# Mutating a minibinder against Methylosinus PhnN

The target was the phosphonate metabolism protein/1,5-bisphosphokinase (PRPP-forming) PhnN from Methylosinus.

Target sequence: MKRAKLIYVMGPSGADKDTLLAYARPRVDPAQIVFAHRYITRAIDSAENHVALTREEFVARREAGLFAHYWESHGFMYAIGAEIEVWRARGFTVVVSGARAAWLVARTRYPDTVGVLIDAPASLREKRLSMRGREDEAAIRERLHREVPVQTVQGTVYLLDNCDAVAIAGDRFVHLLQRLARA

Starting binder: SYRSYMFREDGVSESDADNLILERLAELFDDIDDLSDLPAGEYTVNFILGRNKDGKPYAAVVFTREE

Predicted complex (target, then binder):
């Protein structure tokens, strides 16, 4: 596997993702791995490693080309700054976080991104997909063969279990980040 | 051997489909609520927009892993 240059961390909204990021940041090699801030137009908690912008400043920076990636969610705007391009050029593996939907868009500009998908605790579930059960690859390949795909986009995603204590899940996350950064 | 897990939505809108392909796939991807049934690990993920045998569009996200 090639060394990852950009790792996109995604998962359910809320503290679980931010908790794992905060756990990992002081525990990885800072000469290899850097964590990007997000620029956001909503109020942030004082402990968050993010930058709050007015909507006007956000739009001005976006139009000036100062963001590598940006998206909207629930009436707020979010961005990753163009500074990640300097960090990548210097050989860092850059860790960013964002919405799952935005990762698919980010791949058009950064096709070499590696996704890390953090599983949600199983405390509440709503199923919105039709029931299909799990099928082995042969069954899925046969089913897709009978139907005509119009477009296919592929990516690499690591599913990380976050149902254990923070230190256990956090150590798995640190190990994964360091493995992806070494290739 | 490989194992795949499909999350699929039939009947997706095709108005302006070429301009909305990433949006529909992103919405489907965002709507997956329960990944606890998938083992942790490395997956190849395929994002698919296609047509079924009746010519109706569908969107799918398929996670594939080596067992």
């Amino acid at each position: 596997m090639k060394r990852a240059k950009l790792i996109y961390v995604m998962g359910p909204s809320g503290a679980d993702k931010d908790t794992l990021l905060a756990y990992a940041r002081p525990r990885v090699d800072p000469a290899q791995i850097v964590f990007a801030h997000r620029y956001i137009t909503r109020a942030i908690d004082s402990a968050e490693n993010h930058v709050a912008l007015t909507r006007e400043e956000f739009v001005a920076r976006r139009e000036a080309g100062l963001f590598a990636h940006y998206w909207e969610s629930h009436g707020f705007m979010y961005a990753i700054g163009a500074e990640i391009e300097v960090w990548r050029a210097r050989g860092f593996t850059v860790v960013v976080s964002g919405a799952r939907a935005a990762w698919l868009v980010a791949r058009t500009r950064y096709p070499d991104t590696v996704g890390v998908l953090i599983d949600a605790p199983a405390s509440l579930r709503e199923k919105r997909l039709s029931m299909r059960g799990r099928e082995d690859e042969a069954a899925i390949r046969e089913r897709l063969h009978r139907e005509v795909p119009v477009q296919t986009v592929q990516g690499t995603v690591y599913l990380l279990d976050n149902c254990d204590a923070v230190a256990i899940a956090g150590d798995r996350f640190v190990h994964l980040l360091q493995r992806l950064a070494r290739a | 051997s490989y194992r795949s897990y499909m999350f699929r939505e039939d009947g997706v809108s095709e108005s302006d489909a070429d301009n909305l392909i990433l949006e529909r796939l992103a919405e489907l991807f965002d709507d997956i609520d329960d990944l606890s049934d998938l083992p942790a690990g490395e997956y190849t993920v395929n994002f698919i927009l296609g047509r079924n045998k009746d010519g109706k569009p569908y969107a799918a996200v398929v996670f594939t892993r080596e067992e």

All structures, and all verdicts on whether binding rose, fell or held steady, were computed rather than measured.

## 1. Isoleucine 32 to lysine, phenylalanine 47 to tryptophan

The binder's Ile32 made a backbone hydrogen bond to target Arg100, while Phe47 lay against target Trp103, Leu104 and Val153. The variant was a poorer predicted binder. Trp47 kept those neighbors and added Gln154, but both Lys32 and binder Phe29 lost their bonds to Arg100, perhaps because lysine's charge repelled the arginine.

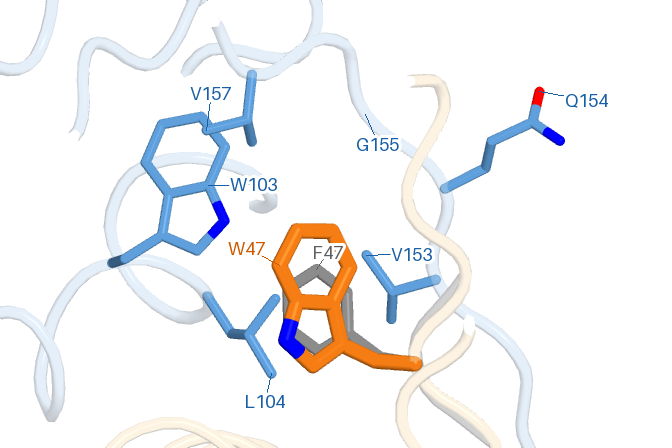
Phenylalanine 47 to tryptophan beside Trp103, Leu104 and Val153, with the old side chain gray, the new one orange and target residues blue. The close-ups each come from a single predicted structure, whose polar contacts are dashed; only those that persist from model to model count as bonds in the text.

## 2. Phenylalanine 29 to leucine, phenylalanine 63 to isoleucine

Phe29, on the binder's helix, nestled against target Met10, Arg100 and Trp103, whereas Phe63 only grazed target Leu117. The predicted loss was large, and the binder could not be placed reliably. Leucine may have underfilled the Phe29 site, though the second mutation could also have contributed.

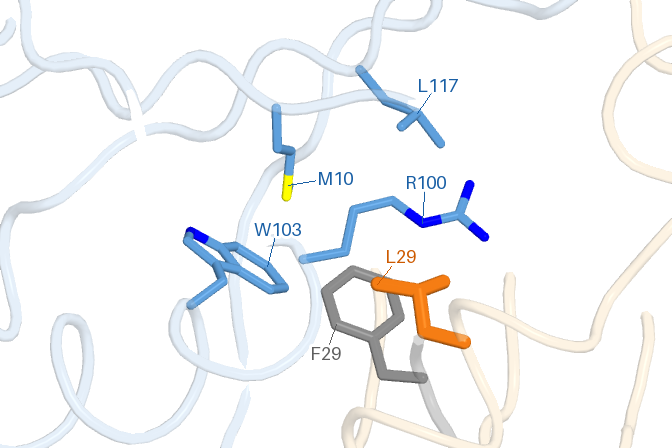
Phenylalanine 29 to leucine, with target Met10, Arg100, Trp103 and Leu117.

## 3. Isoleucine 21 to threonine, isoleucine 48 to histidine

The binder's Ile21 touched target Gln151, and Ile48 touched target Leu144. Together the mutations were predicted to be about neutral. His48 still reached Leu144, while Thr21 had no lasting partner, suggesting that the original Gln151 contact was worth little.

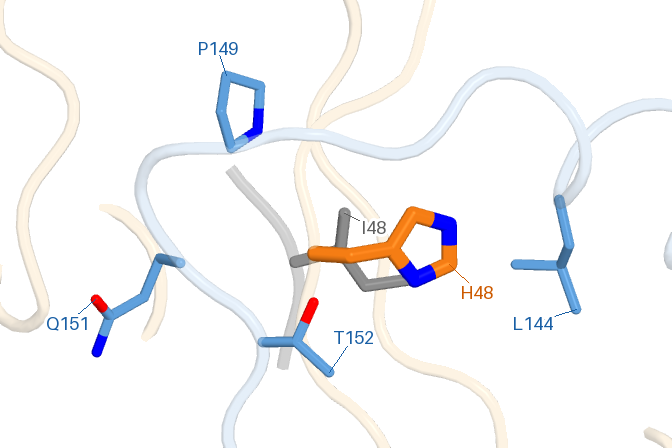
Isoleucine 48 to histidine, with target Leu144, Pro149 and Thr152.

## 4. Leucine 28 to aspartate, phenylalanine 29 to alanine

Leu28 had no consistent target contact, while Phe29 occupied the site by target Met10 and Trp103. This pair was expected to hurt badly, and no dependable binding mode emerged. Removing the ring probably left a cavity, and aspartate may also have weakened the helix.

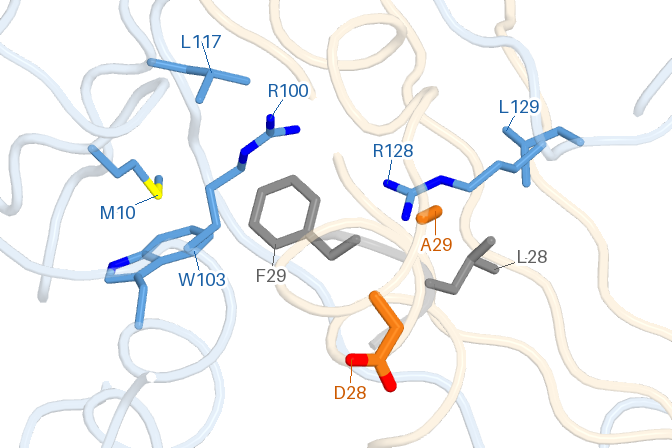
Leucine 28 to aspartate and phenylalanine 29 to alanine, overlaid near target Met10, Trp103 and Leu129.

## 5. Arginine 51 to glutamate

Arg51, on the binder's second strand, paired backbone to backbone with target Val148. The variant was far inferior by the score, with an uncertain placement. Glutamate could make the same backbone bond, so that contact did not explain the result. Reversing the charge near target Glu147 was a possible cause.

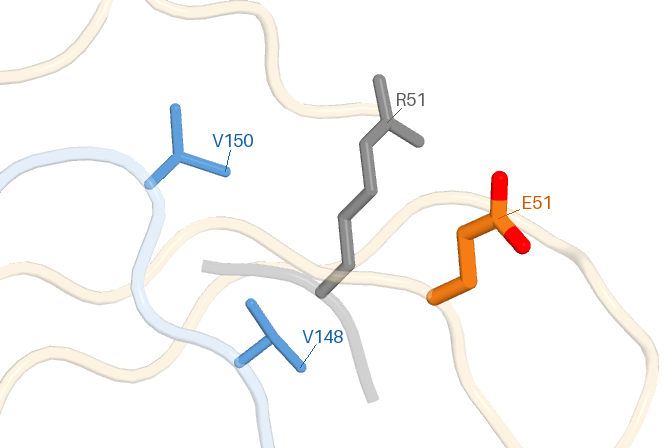
Arginine 51 to glutamate, overlaid beside target Val148 and Val150.

## 6. Arginine 8 to phenylalanine, isoleucine 32 to tyrosine

The binder's Arg8 formed a salt bridge with target Glu147, despite lying near the like-charged Arg143. Ile32 bonded through its backbone to target Arg100. The result was a predicted loss. Phe8 found no stable partner and Tyr32 merely brushed Arg100 and Lys127, so either missing polar link could have been responsible.

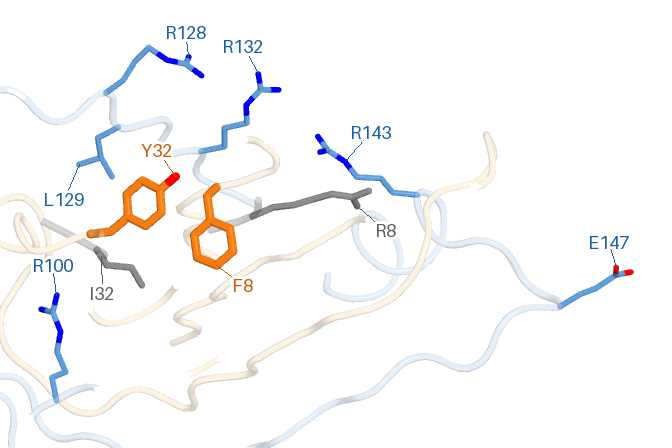
Arginine 8 to phenylalanine and isoleucine 32 to tyrosine, with target Arg100, Arg143 and Glu147.

## 7. Arginine 8 to asparagine, leucine 35 to asparagine

Arg8 paired with target Glu147, and the binder's loop residue Leu35 rested on target Leu117. The mutations were predicted to be strongly deleterious. The binder shifted, with Asn8 hydrogen bonding to target Glu135 and Arg143, and Asn35 meeting Arg128. These contacts apparently could not replace a salt bridge, a hydrophobic anchor and the backbone bonds to Arg100 that also vanished.

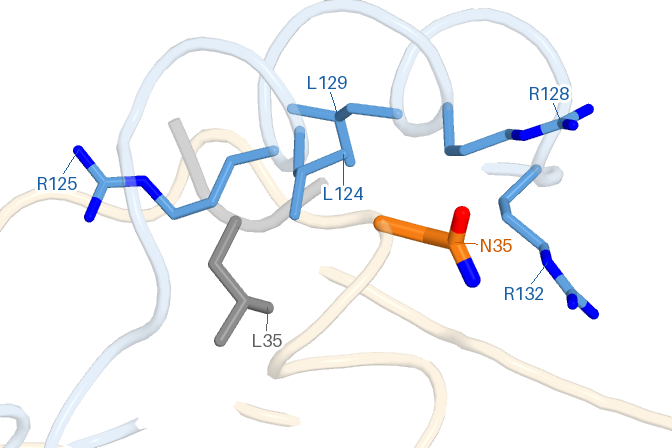
Leucine 35 to asparagine, with target Arg125, Arg128 and Leu129.

## 8. Isoleucine 21 to tryptophan

Ile21 reached from the binder's helix to target Gln151. This variant was a better predicted binder and became the running best. Trp21 spanned both Gln151 and Val153, probably covering nonpolar surface that isoleucine and threonine were too small to reach.

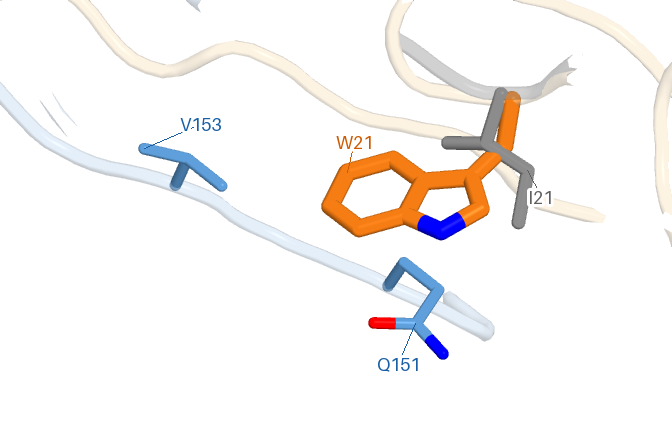
Isoleucine 21 to tryptophan, with target Gln151 and Val153.

## 9. Phenylalanine 7 to aspartate, aspartate 30 to tyrosine

The binder's Phe7 lay against target Arg132, and Asp30 against target Ala101. A large predicted loss followed, without a trustworthy model of the complex. Losing the ring at 7 or the acid near target Arg100 might have been the cause.

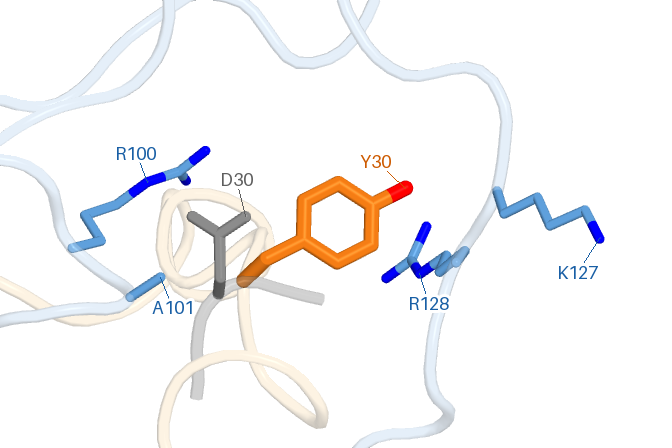
Aspartate 30 to tyrosine, with target Arg100 and Ala101.

## 10. Aspartate 31 to tyrosine, leucine 35 to glutamine

Asp31 touched target Leu129, while Leu35 sat on target Leu117. The variant was a much poorer predicted binder. Tyr31 kept Leu129 and added Met131, but Gln35 lost hold of the target. As with asparagine, a polar side chain at 35 seemed a poor match for a leucine surface.

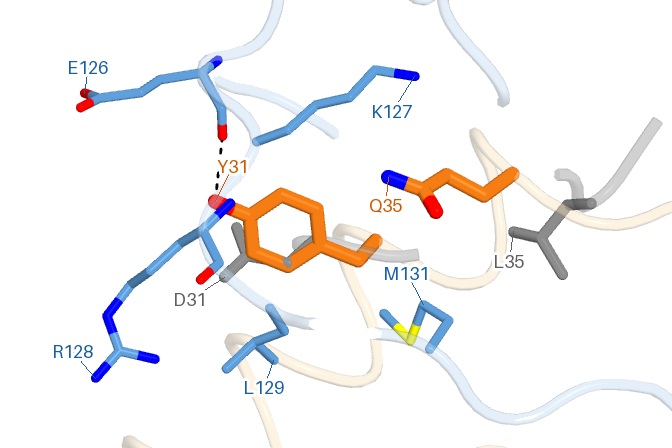
Aspartate 31 to tyrosine and leucine 35 to glutamine, with target Arg128, Leu129 and Met131.

## 11. Tyrosine 5 to alanine, phenylalanine 29 to serine

The binder's Tyr5 leaned on target Arg134, and Phe29 on target Met10, Arg100 and Trp103. The pair was expected to hurt severely, and the binder's position became uncertain. This again suggested a need for bulk at 29, although the ring at 5 had gone too.

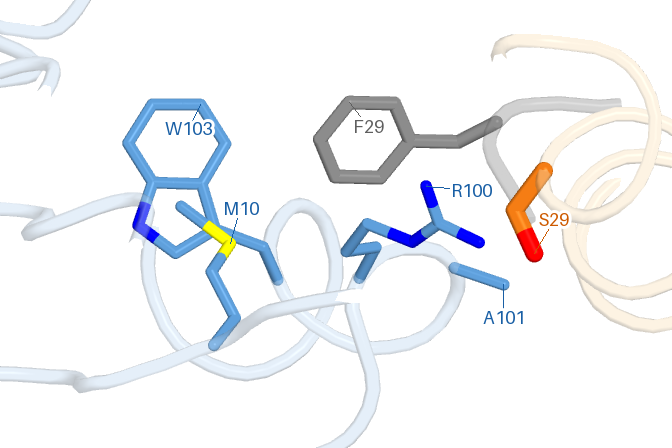
Phenylalanine 29 to serine, with target Met10, Arg100 and Trp103.

## 12. Aspartate 30 to glutamate, aspartate 31 to serine

At the end of the binder's helix, Asp30 touched target Ala101 and Asp31 touched target Leu129. A predicted gain carried both mutations into the running best. Glu30 hydrogen bonded to the backbone of target Arg100 and Ala101, and binder Phe29 regained a bond to Arg100 lost in variant 8. Ser31 had no regular partner. Glutamate's longer reach was a plausible reason, but neither mutation was tested alone.

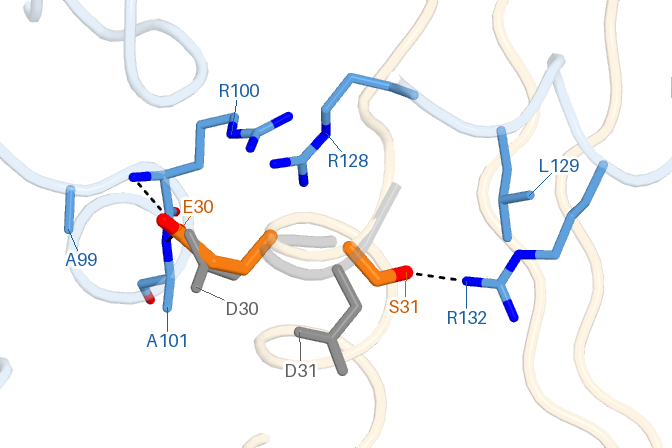
Aspartate 30 to glutamate and aspartate 31 to serine, with target Arg100, Ala101 and Leu129.

## 13. Leucine 35 to isoleucine, asparagine 52 to lysine

Leu35 now contacted target Leu117 and Leu159, while Asn52 skimmed target Glu147. This variant was inferior by the score. Ile35 kept both leucines and added Arg100, and Lys52 remained marginal. Binder Asp37 lost its salt bridge to target Arg134, so the differently branched side chain may have disturbed the loop.

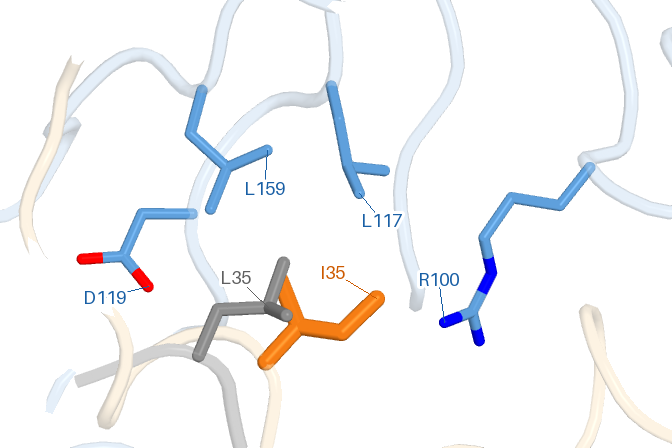
Leucine 35 to isoleucine, with target Arg100, Leu117 and Leu159.

## 14. Alanine 26 to phenylalanine

The binder's Ala26 faced Ala101 on a target helix. The mutation was predicted to be deleterious. Phe26 additionally touched Leu104 and Val105, but binder Met6 lost target Ile140. The ring may have been too bulky between the helices, nudging the binder despite the extra contact.

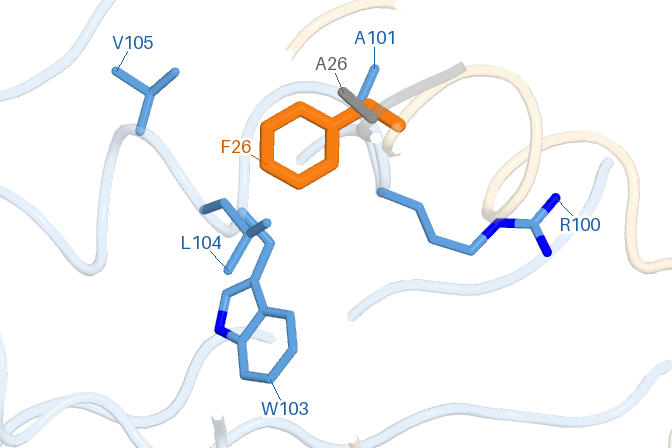
Alanine 26 to phenylalanine, with target Ala101, Leu104 and Val105.

## 15. Methionine 6 to glutamate, lysine 53 to glutamate

The binder's Met6 rested on target Ile140, and Lys53 lightly touched target Glu147. The variant was superior by the score and became the running best. Glu6 formed a salt bridge with target Arg143, and Glu53 with Arg146. Matching these positive charges probably helped, though the credit could not be divided.

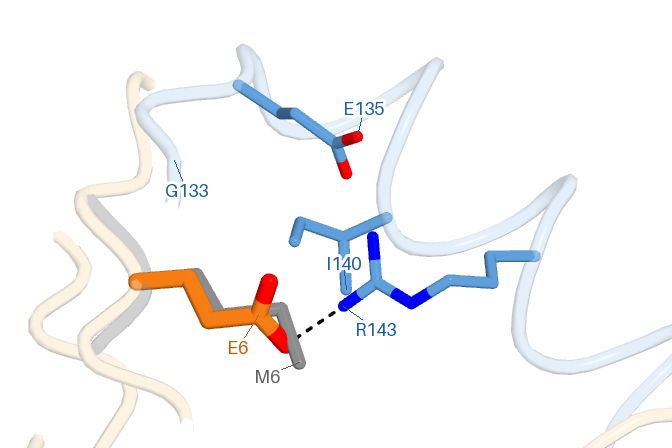
Methionine 6 to glutamate, with target Ile140 and Arg143.

## 16. Serine 36 to asparagine, arginine 51 to isoleucine

The binder's Ser36 only just reached target Asp119 and Arg125, while Arg51 paired with the backbone of target Val148. The outcome was a predicted loss. Asn36 grazed Asp119 and Ile51 kept the backbone bond, but binder Glu30 lost a bond to target Arg100. Together with variant 5, this hinted that arginine's side chain mattered at 51.

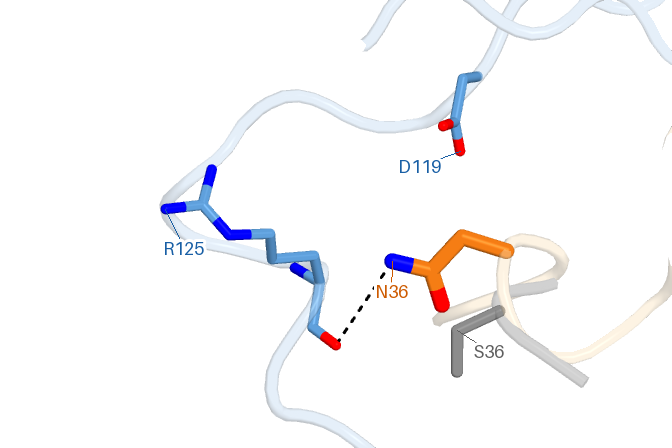
Serine 36 to asparagine, with target Asp119 and Arg125.

## 17. Phenylalanine 29 to glutamine, phenylalanine 47 to histidine

Phe29 touched target Met10, Arg100, Trp103 and Leu117, and Phe47 touched target Trp103, Leu104 and Val153. Replacing both was expected to hurt greatly. Gln29 retained only Arg100, while His47 kept Leu104 and its backbone bond to Val153. Both lost Trp103, suggesting that polar residues suited this hydrophobic patch poorly.

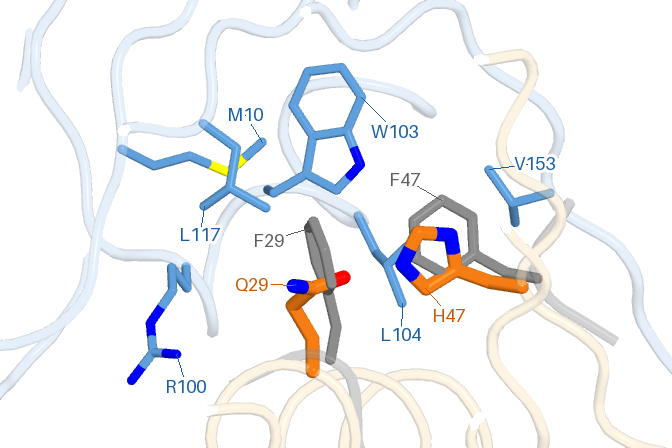
Phenylalanine 29 to glutamine and phenylalanine 47 to histidine, with target Met10, Trp103 and Leu104.

## The overall best design

Variant 15 was the overall best, a far better predicted binder than the start. It carried Glu6, Trp21, Glu30, Ser31 and Glu53.

Final binder: SYRSYEFREDGVSESDADNLWLERLAELFESIDDLSDLPAGEYTVNFILGRNEDGKPYAAVVFTREE

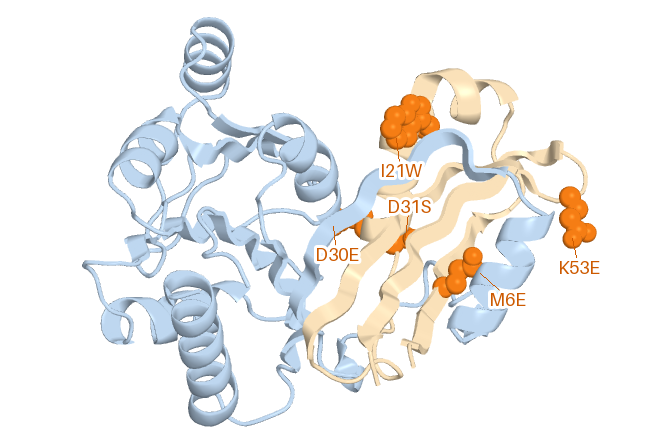
The final complex, with the target pale blue, the binder pale orange and the mutated side chains as orange spheres.

The predictions favored a binder whose strand, from Gly41 to Arg51, paired with the target backbone between Val148 and Leu159. Hydrophobic side chains supported it: phenylalanines at 29 and 47 around target Trp103, leucine at 35 on Leu117 and Leu159, and tryptophan at 21 over Gln151 and Val153. Around these, the preferred design had glutamate at 30 by the target's Arg100 and Ala101 backbone, glutamates at 6 and 53 facing Arg143 and Arg146, and arginines at 8 and 51.

The predictions disfavored a bulky ring at 26 and an acid at 51, each tested alone. On the less direct evidence of paired mutations, they also argued against smaller or polar residues at 29, polar residues at 35, and replacing Arg8, Ile32 or Phe47.